# Varying a minibinder against Treponema HU-beta

The target was the DNA-binding protein HU-beta from Treponema.

Target sequence: MTKHELVAEMSKELGITQKKCGETLNVLLEEIVRTLEIGGKFVQPGFGTFKTAEVKERTGRNPANGKMMLYPQKRKLRFKASDILKDEINE

Starting minibinder: MSEREEAIALGLALLIYIAAKKSGDMPEEIRERLREIFEEPSPAEAVELAEELMEEYGKKYEDFIEDAAEELVEEELS

Co-folded model of the target and the binder:
């Protein structure tokens, strides 16, 4: 799903302009990208963590057509959701 | 709270909302809260909503959020 498609869908679902949706997403994306480019982790307390991981070059069978494919090395985004929003000490 | 913190929280809430809405799990009340915050910005309400959505749906849609964010980030890095 492209950013344009996501923005259009959000606008349709929420009844807000695509401009507002896009501006909001841009702030989030810019912050995530900036943090990851310097090798850090983007941590939002109570929400979760974004980080990068390197995925090594590999070959694998494409499950959609069964053909062997070469998957080049790339950086992949990882996301881990937070467990407890009120911290782990439990109220 | 800053305007930037609000936008980050809203962006995160939007990602979860779309993931849950596509699978039919999202209550109408959450849609209305998101709509209200976009019209009358409130950093505290945006953060509270994002935290509530993460508590309720974050683990269930963790993979969807990862995939959506990865696609969006790859587009920005190009």
């Amino acid at each position: 799903m492209t950013k344009h498609e996501l923005v259009a869908e959000m606008s349709k679902e929420l009844g807000i302009t695509q401009k507002k949706c896009g501006e909001t997403l841009n702030v989030l994306l810019e912050e995530i990208v900036r943090t990851l480019e310097i090798g850090g982790k983007f941590v939002q307390p109570g929400f979760g963590t974004f980080k990068t991981a390197e995925v090594k070059e590999r070959t694998g069978r494409n499950p959609a057509n069964g053909k062997m494919m070469l998957y080049p090395q790339k950086r992949k985004l990882r996301f881990k959701a937070s467990d407890i929003l009120k911290d782990e000490i439990n109220e | 709270m800053s305007e930037r913190e609000e936008a980050i929280a809203l962006g995160l809430a939007l990602l979860i909302y779309i993931a849950a809405k596509k699978s039919g799990d999202m209550p109408e009340e959450i849609r209305e809260r998101l709509r209200e915050i976009f019209e009358e910005p409130s950093p505290a309400e945006a953060v509270e909503l994002a935290e509530e959505l993460m508590e309720e749906y974050g683990k269930k849609y963790e993979d969807f959020i990862e995939d959506a964010a990865e696609e969006l980030v790859e587009e920005e890095l190009s």

All structures and binding effects described here were predicted by computation, and none was measured.

## Helix 3 and the target's backbone

The first variant, E66V in the binder's helix 3, had a far lower predicted affinity than its parent, the starting design. E66 had rested against target R78 and F79 and hydrogen-bonded to the F79 backbone. With valine, the complex could not be modelled confidently. A short, branched side chain cannot make that bond and fits helices poorly, and either may have mattered.

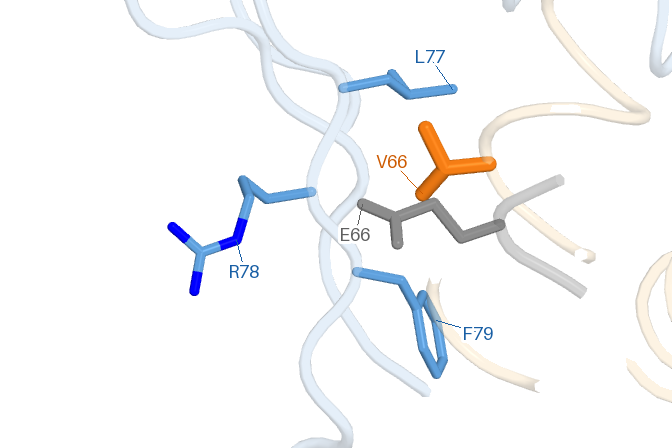
E66V beside target L77, R78 and F79, with the old side chain gray, the new one orange and target residues blue. The close-ups each come from a single predicted structure, whose polar contacts are dashed; the description keeps to bonds found in a majority of the models.

Combining I16W in helix 1 with E75Y in helix 3 was predicted to be damaging. Binder I16 had touched target F47, while E75 had hydrogen-bonded to the backbone of target K3. No reliable placement emerged for the variant, so neither bulky ring could be singled out.

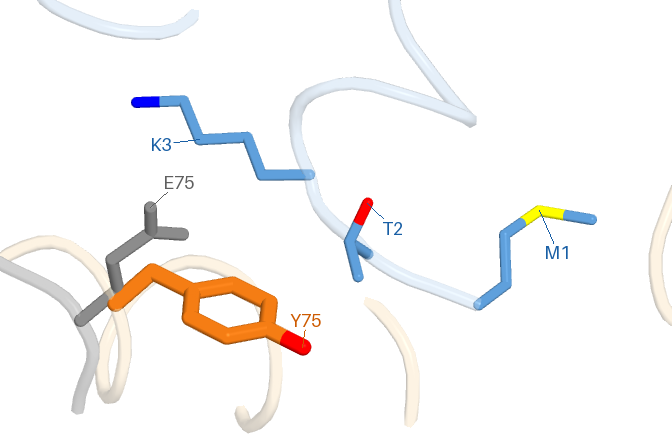
E75Y near target M1, T2 and K3.

E76F, near the end of helix 3, raised predicted affinity. The glutamate had formed a salt bridge with target K3, whereas the phenylalanine lay against target L29, E30 and V33. Binder R4 also gained a salt bridge to target E30. Covering this largely nonpolar patch was apparently worth more than the old charge pair, and the variant became the parent.

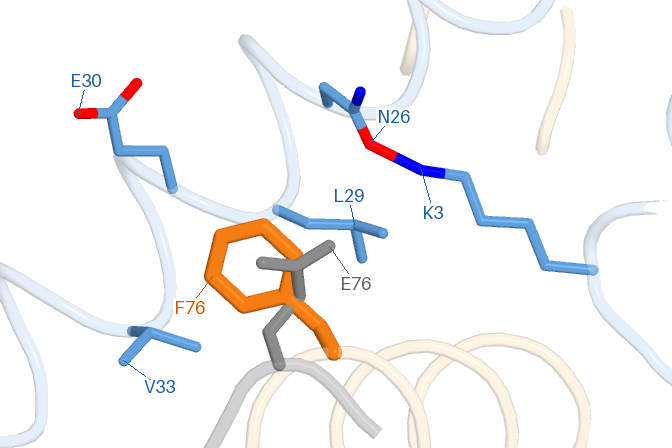
E76F among target K3, N26, L29, E30 and V33.

## Helix 1 and its neighbors on the target's hydrophobic face

A7L in helix 1, together with E39R in helix 2, was predicted to be advantageous, and both were kept. Alanine had reached only target V27, but leucine extended to E23 and T24 as well. Binder position 39 made no lasting contact in either form. The added packing was a plausible explanation, though the charge reversal could also have contributed.

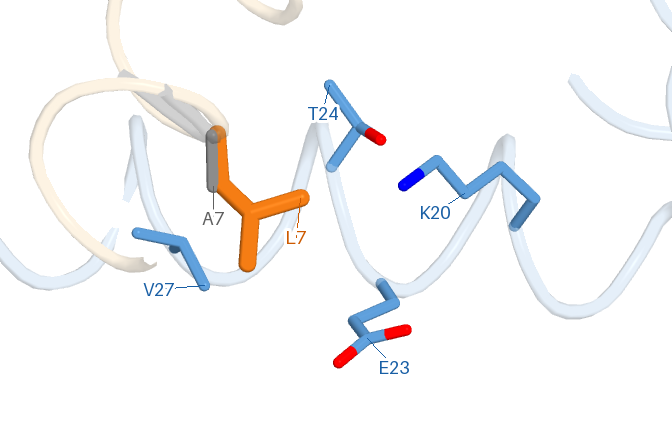
A7L beside target K20, E23, T24 and V27.

Predicted affinity rose with A9D in helix 1 and L77V at the tip of helix 3. The aspartate hydrogen-bonded to target Q44, where alanine had made no persistent contact. The valine touched target V33, just as leucine had. Both substitutions entered the parent, with their separate contributions unresolved.

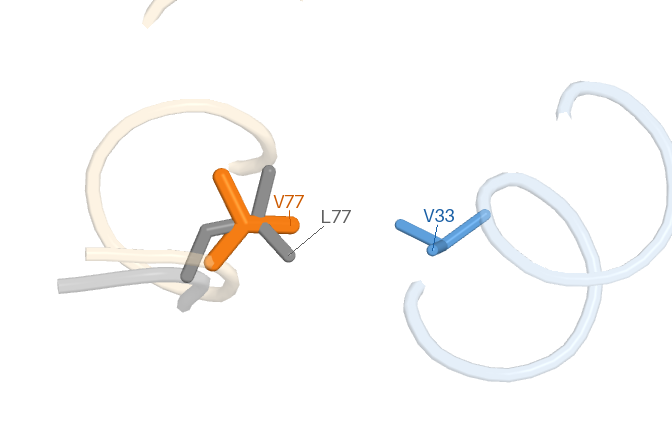
L77V next to target V33.

The helix 1 pair G11A and L14K was predicted to be severely damaging. Binder G11 had only grazed the target, and alanine settled against target L28. Binder L14 had nestled against target M10, T24 and L25; lysine retained M10 but turned to C21, hydrogen-bonding to its backbone. Burying a charge or crowding the close approach at position 11 could each have been costly.

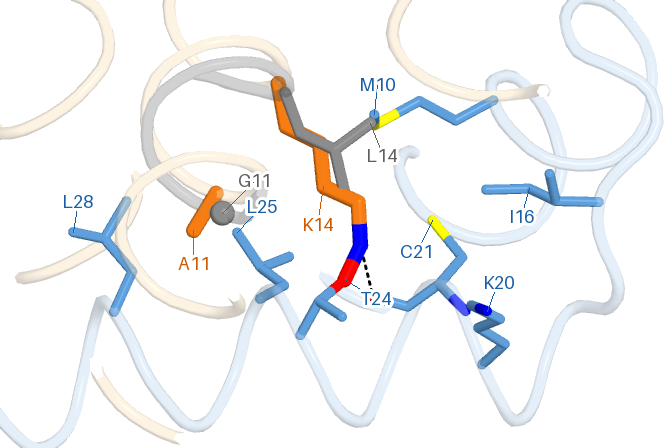
L14K and G11A among target M10, C21, T24, L25 and L28.

D9A with L12F, also in helix 1, left predicted affinity about the same. Alanine gave up the hydrogen bond to target Q44 and touched F47. Phenylalanine kept the leucine's contacts with target L28, F42, Q44 and F47 and added F50 and F79, while binder M54 lost F79 and A81. Gains and losses may have cancelled, and the parent was retained.

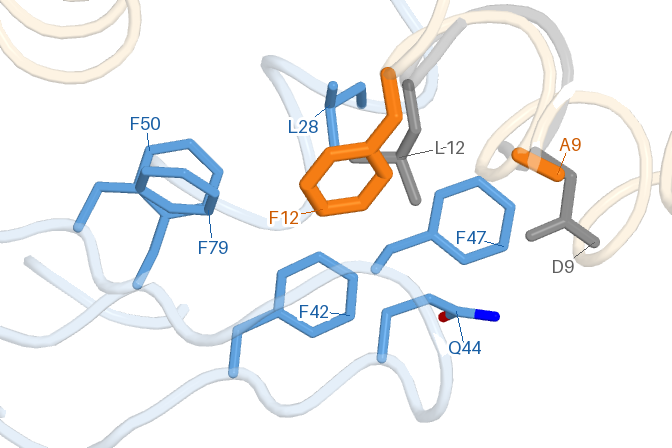
L12F and D9A beside target L28, F42, Q44, F47, F50 and F79.

Predicted affinity fell steeply for F38R in helix 2 plus L72N in helix 3. Binder F38 had leaned on target I16 and K20, and L72 on target K3, L6 and L29. The variant had no trustworthy docked structure. Both substitutions put polar groups into hydrophobic contacts, and the arginine may also have been repelled by target K20.

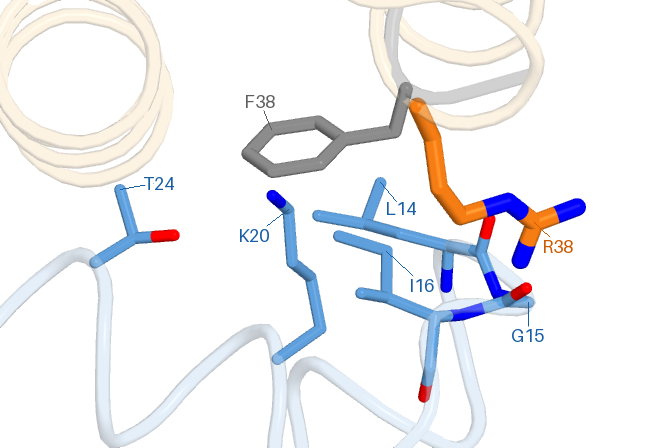
F38R laid onto the parent's pose, near target L14, I16, K20 and T24.

On its own, L14K in helix 1 sharply lowered predicted affinity. The lysine still reached target M10 and L25, added C21, and hydrogen-bonded to T24, which leucine had simply packed against. That bond probably could not repay the cost of placing a charge among nonpolar side chains. L14K was thus enough to explain the earlier loss with G11A.

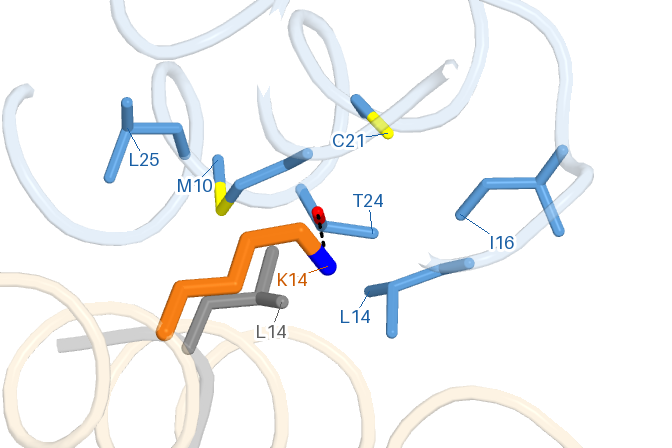
L14K among target M10, C21, T24 and L25.

## Helix 3 along the target's strands and helices

A69R and E74L, both in helix 3, were together predicted to be highly damaging. Binder A69 had sat against target F50, while E74 had no stable partner. The variant's binding mode was left uncertain. A long, charged arginine in an alanine-sized space seemed the likelier cause, although it was not tried alone.

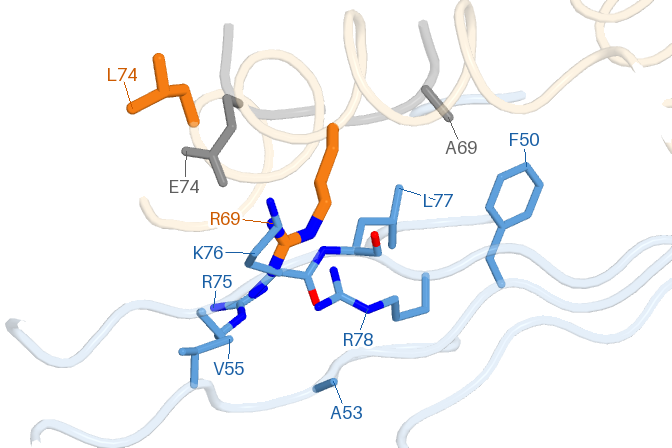
A69R and E74L laid onto the parent's pose, near target F50, K76, L77 and R78.

F76L, near the end of the same helix, was predicted to be tolerated, with little change in affinity. Leucine kept target L29 and E30 but lost V33. This suggested that the site needed hydrophobic bulk more than an aromatic ring. The parent kept its phenylalanine.

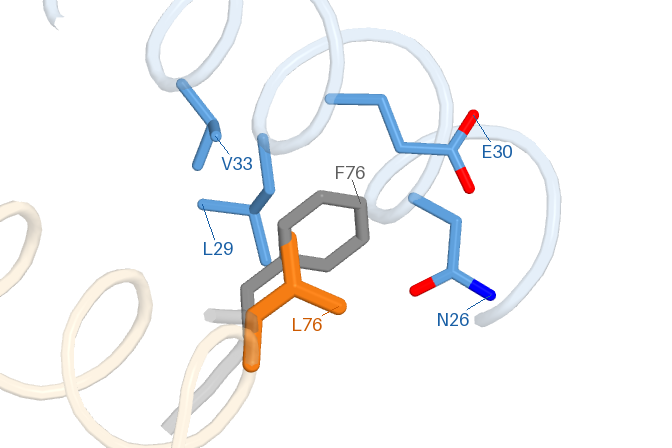
F76L beside target N26, L29, E30 and V33.

With I65E, midway along helix 3, predicted affinity was much lower. The isoleucine had packed against target F50 and F79, and the variant could not be placed with confidence. A carboxylate would likely lose its surrounding water against those rings and get little in return.

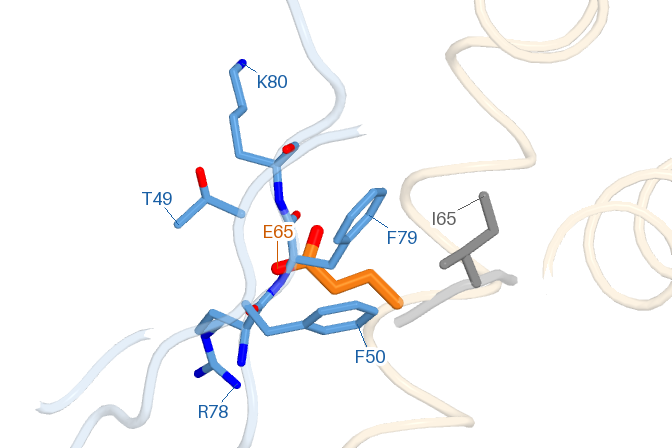
I65E laid onto the parent's pose, near target F50, R78, F79 and K80.

I65K with V73E in the same helix also brought a large drop in predicted affinity. Binder V73 had only brushed target L29, I32, V33 and L77, and again no dependable complex was obtained. The second substitution clouded the comparison, but both variants at position 65 were consistent with target F50 and F79 needing an uncharged, hydrophobic partner.

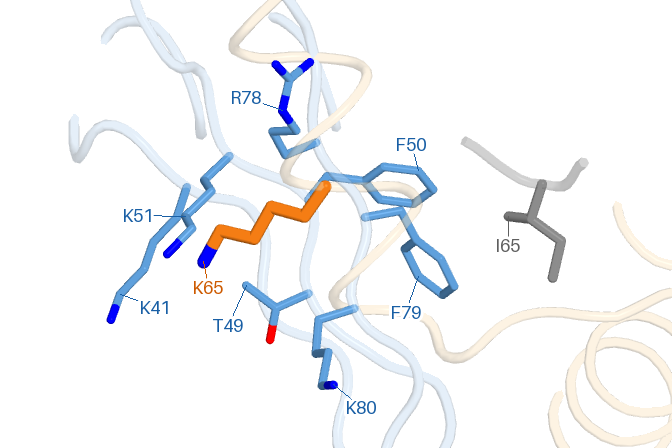
I65K laid onto the parent's pose, near target F50, R78, F79 and K80.

L49K, early in helix 3, was predicted to be advantageous and was carried forward. Neither residue made sustained contact with the target. Elsewhere, binder I8, L12 and L15 gained target F42, F50 and L28, respectively, while binder Y17 and K21 lost their polar bonds to target E13. The contacts did not explain how the lysine helped.

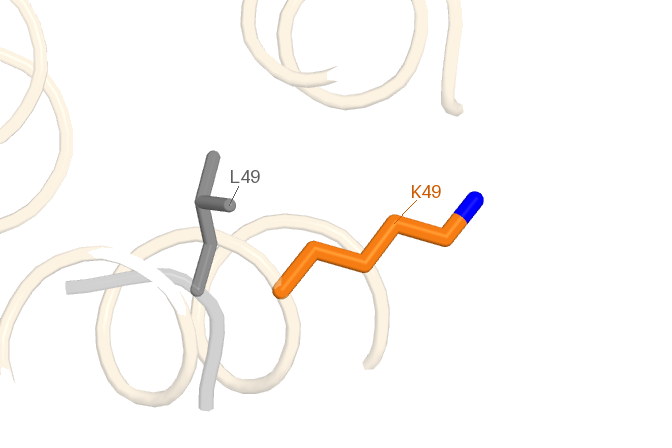
L49K, with no target residue close enough to be drawn.

L72I in helix 3 was predicted to be strongly damaging. Leucine had contacted target K3, L25 and L29; isoleucine kept L29 and picked up L6, while binder F76 gained K3 and L25. Since the two side chains are isomers, shape was the likely issue: isoleucine branches closer to the backbone and may have seated the helix differently.

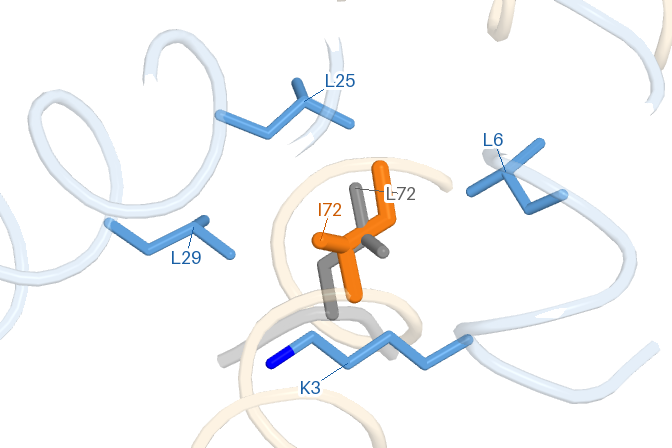
L72I among target K3, L6, L25 and L29.

Predicted affinity was lower for K59Y, also in helix 3. The lysine had touched target A81 and sat near the like-charged K80. Tyrosine removed that apparent repulsion, kept A81 and added D83, so the local contacts offered no clear reason for the decline. Farther away, binder K21 lost target M1, and F38 lost target T24.

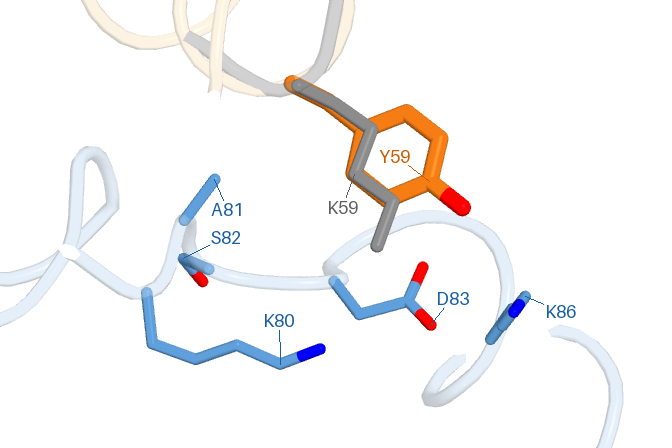
K59Y near target K80, A81, S82, D83 and K86.

## The target's helical surface and the region around F47

The helix 1 substitutions R4H and L15V left predicted affinity essentially unchanged and were not kept. Arginine had formed salt bridges with target E30 and E31 but lay near the positive R34. Histidine hydrogen-bonded to E31 and still touched V27. Valine only skimmed target L25 and L28, where leucine had packed against L28 and F50. Neither the salt bridges nor that packing appeared essential.

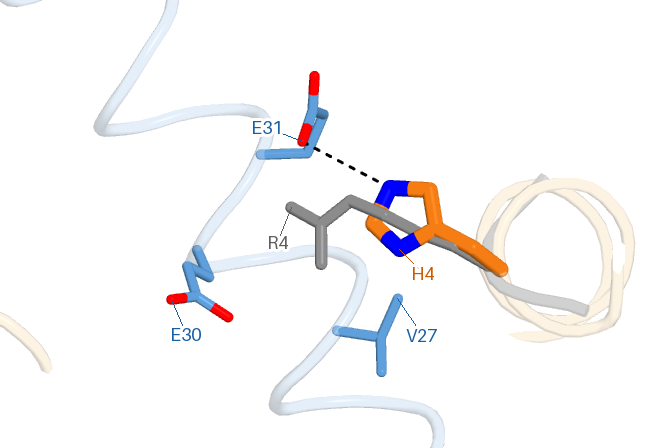
R4H beside target V27, E30 and E31.

Pairing F38L in helix 2 with M54F in helix 3 reduced predicted affinity. At position 38, leucine kept target I16 and added target L14 but lost K20 and T24. At position 54, phenylalanine kept target F47 and exchanged Q44 for G46. Helix 1 also lost contacts with target F42 and F50, suggesting a disturbed fit that either substitution might have caused.

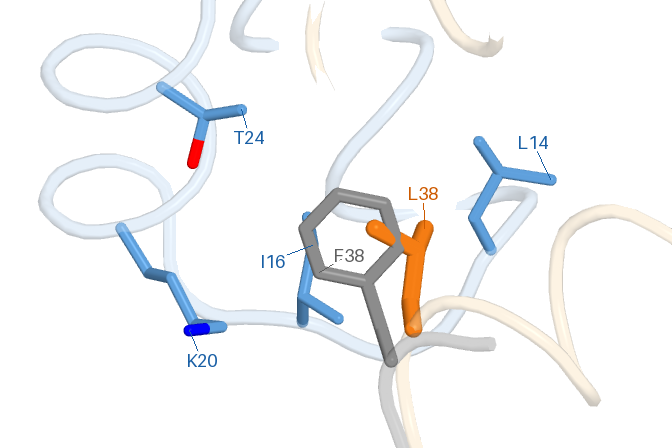
F38L near target L14, I16, K20 and T24.

## What HU-beta wants from a binder

The best design was the L49K variant, which also carried A7L, A9D, E39R, E76F and L77V. Its modelled interface was confident, and its predicted affinity was far higher than that of the starting design.

Final sequence: MSEREELIDLGLALLIYIAAKKSGDMPEEIRERLREIFREPSPAEAVEKAEELMEEYGKKYEDFIEDAAEELVEEFVS

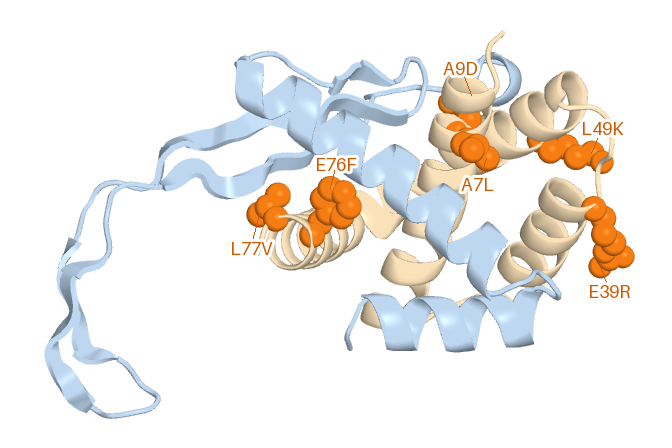
The final complex, with the target pale blue, the binder pale orange and side chains that differ from the start as orange spheres.

The predictions favored well-fitted hydrophobic side chains at the center of the interface. The clearest cases were binder L14 against target M10 and T24, I65 against target F47, F50 and F79, and L72 against target L25 and L29, where even isoleucine fell short. At binder position 76, phenylalanine or leucine suited the patch at target L29 and E30. Binder L12 spanned target L28, F42 and F47, and phenylalanine was tolerated there alongside D9A.

Among polar residues, the predictions favored glutamate at binder position 66, bonded to the target's F79 backbone, lysine over tyrosine at 59, and lysine over leucine at the noncontacting position 49. Support for binder L7, D9, R39 and V77, and for keeping F38 and a small A69, came only from paired substitutions.

The changes to avoid, by these predictions, were charges at binder positions 14 and 65, valine at 66 and a reshaped side chain at 72.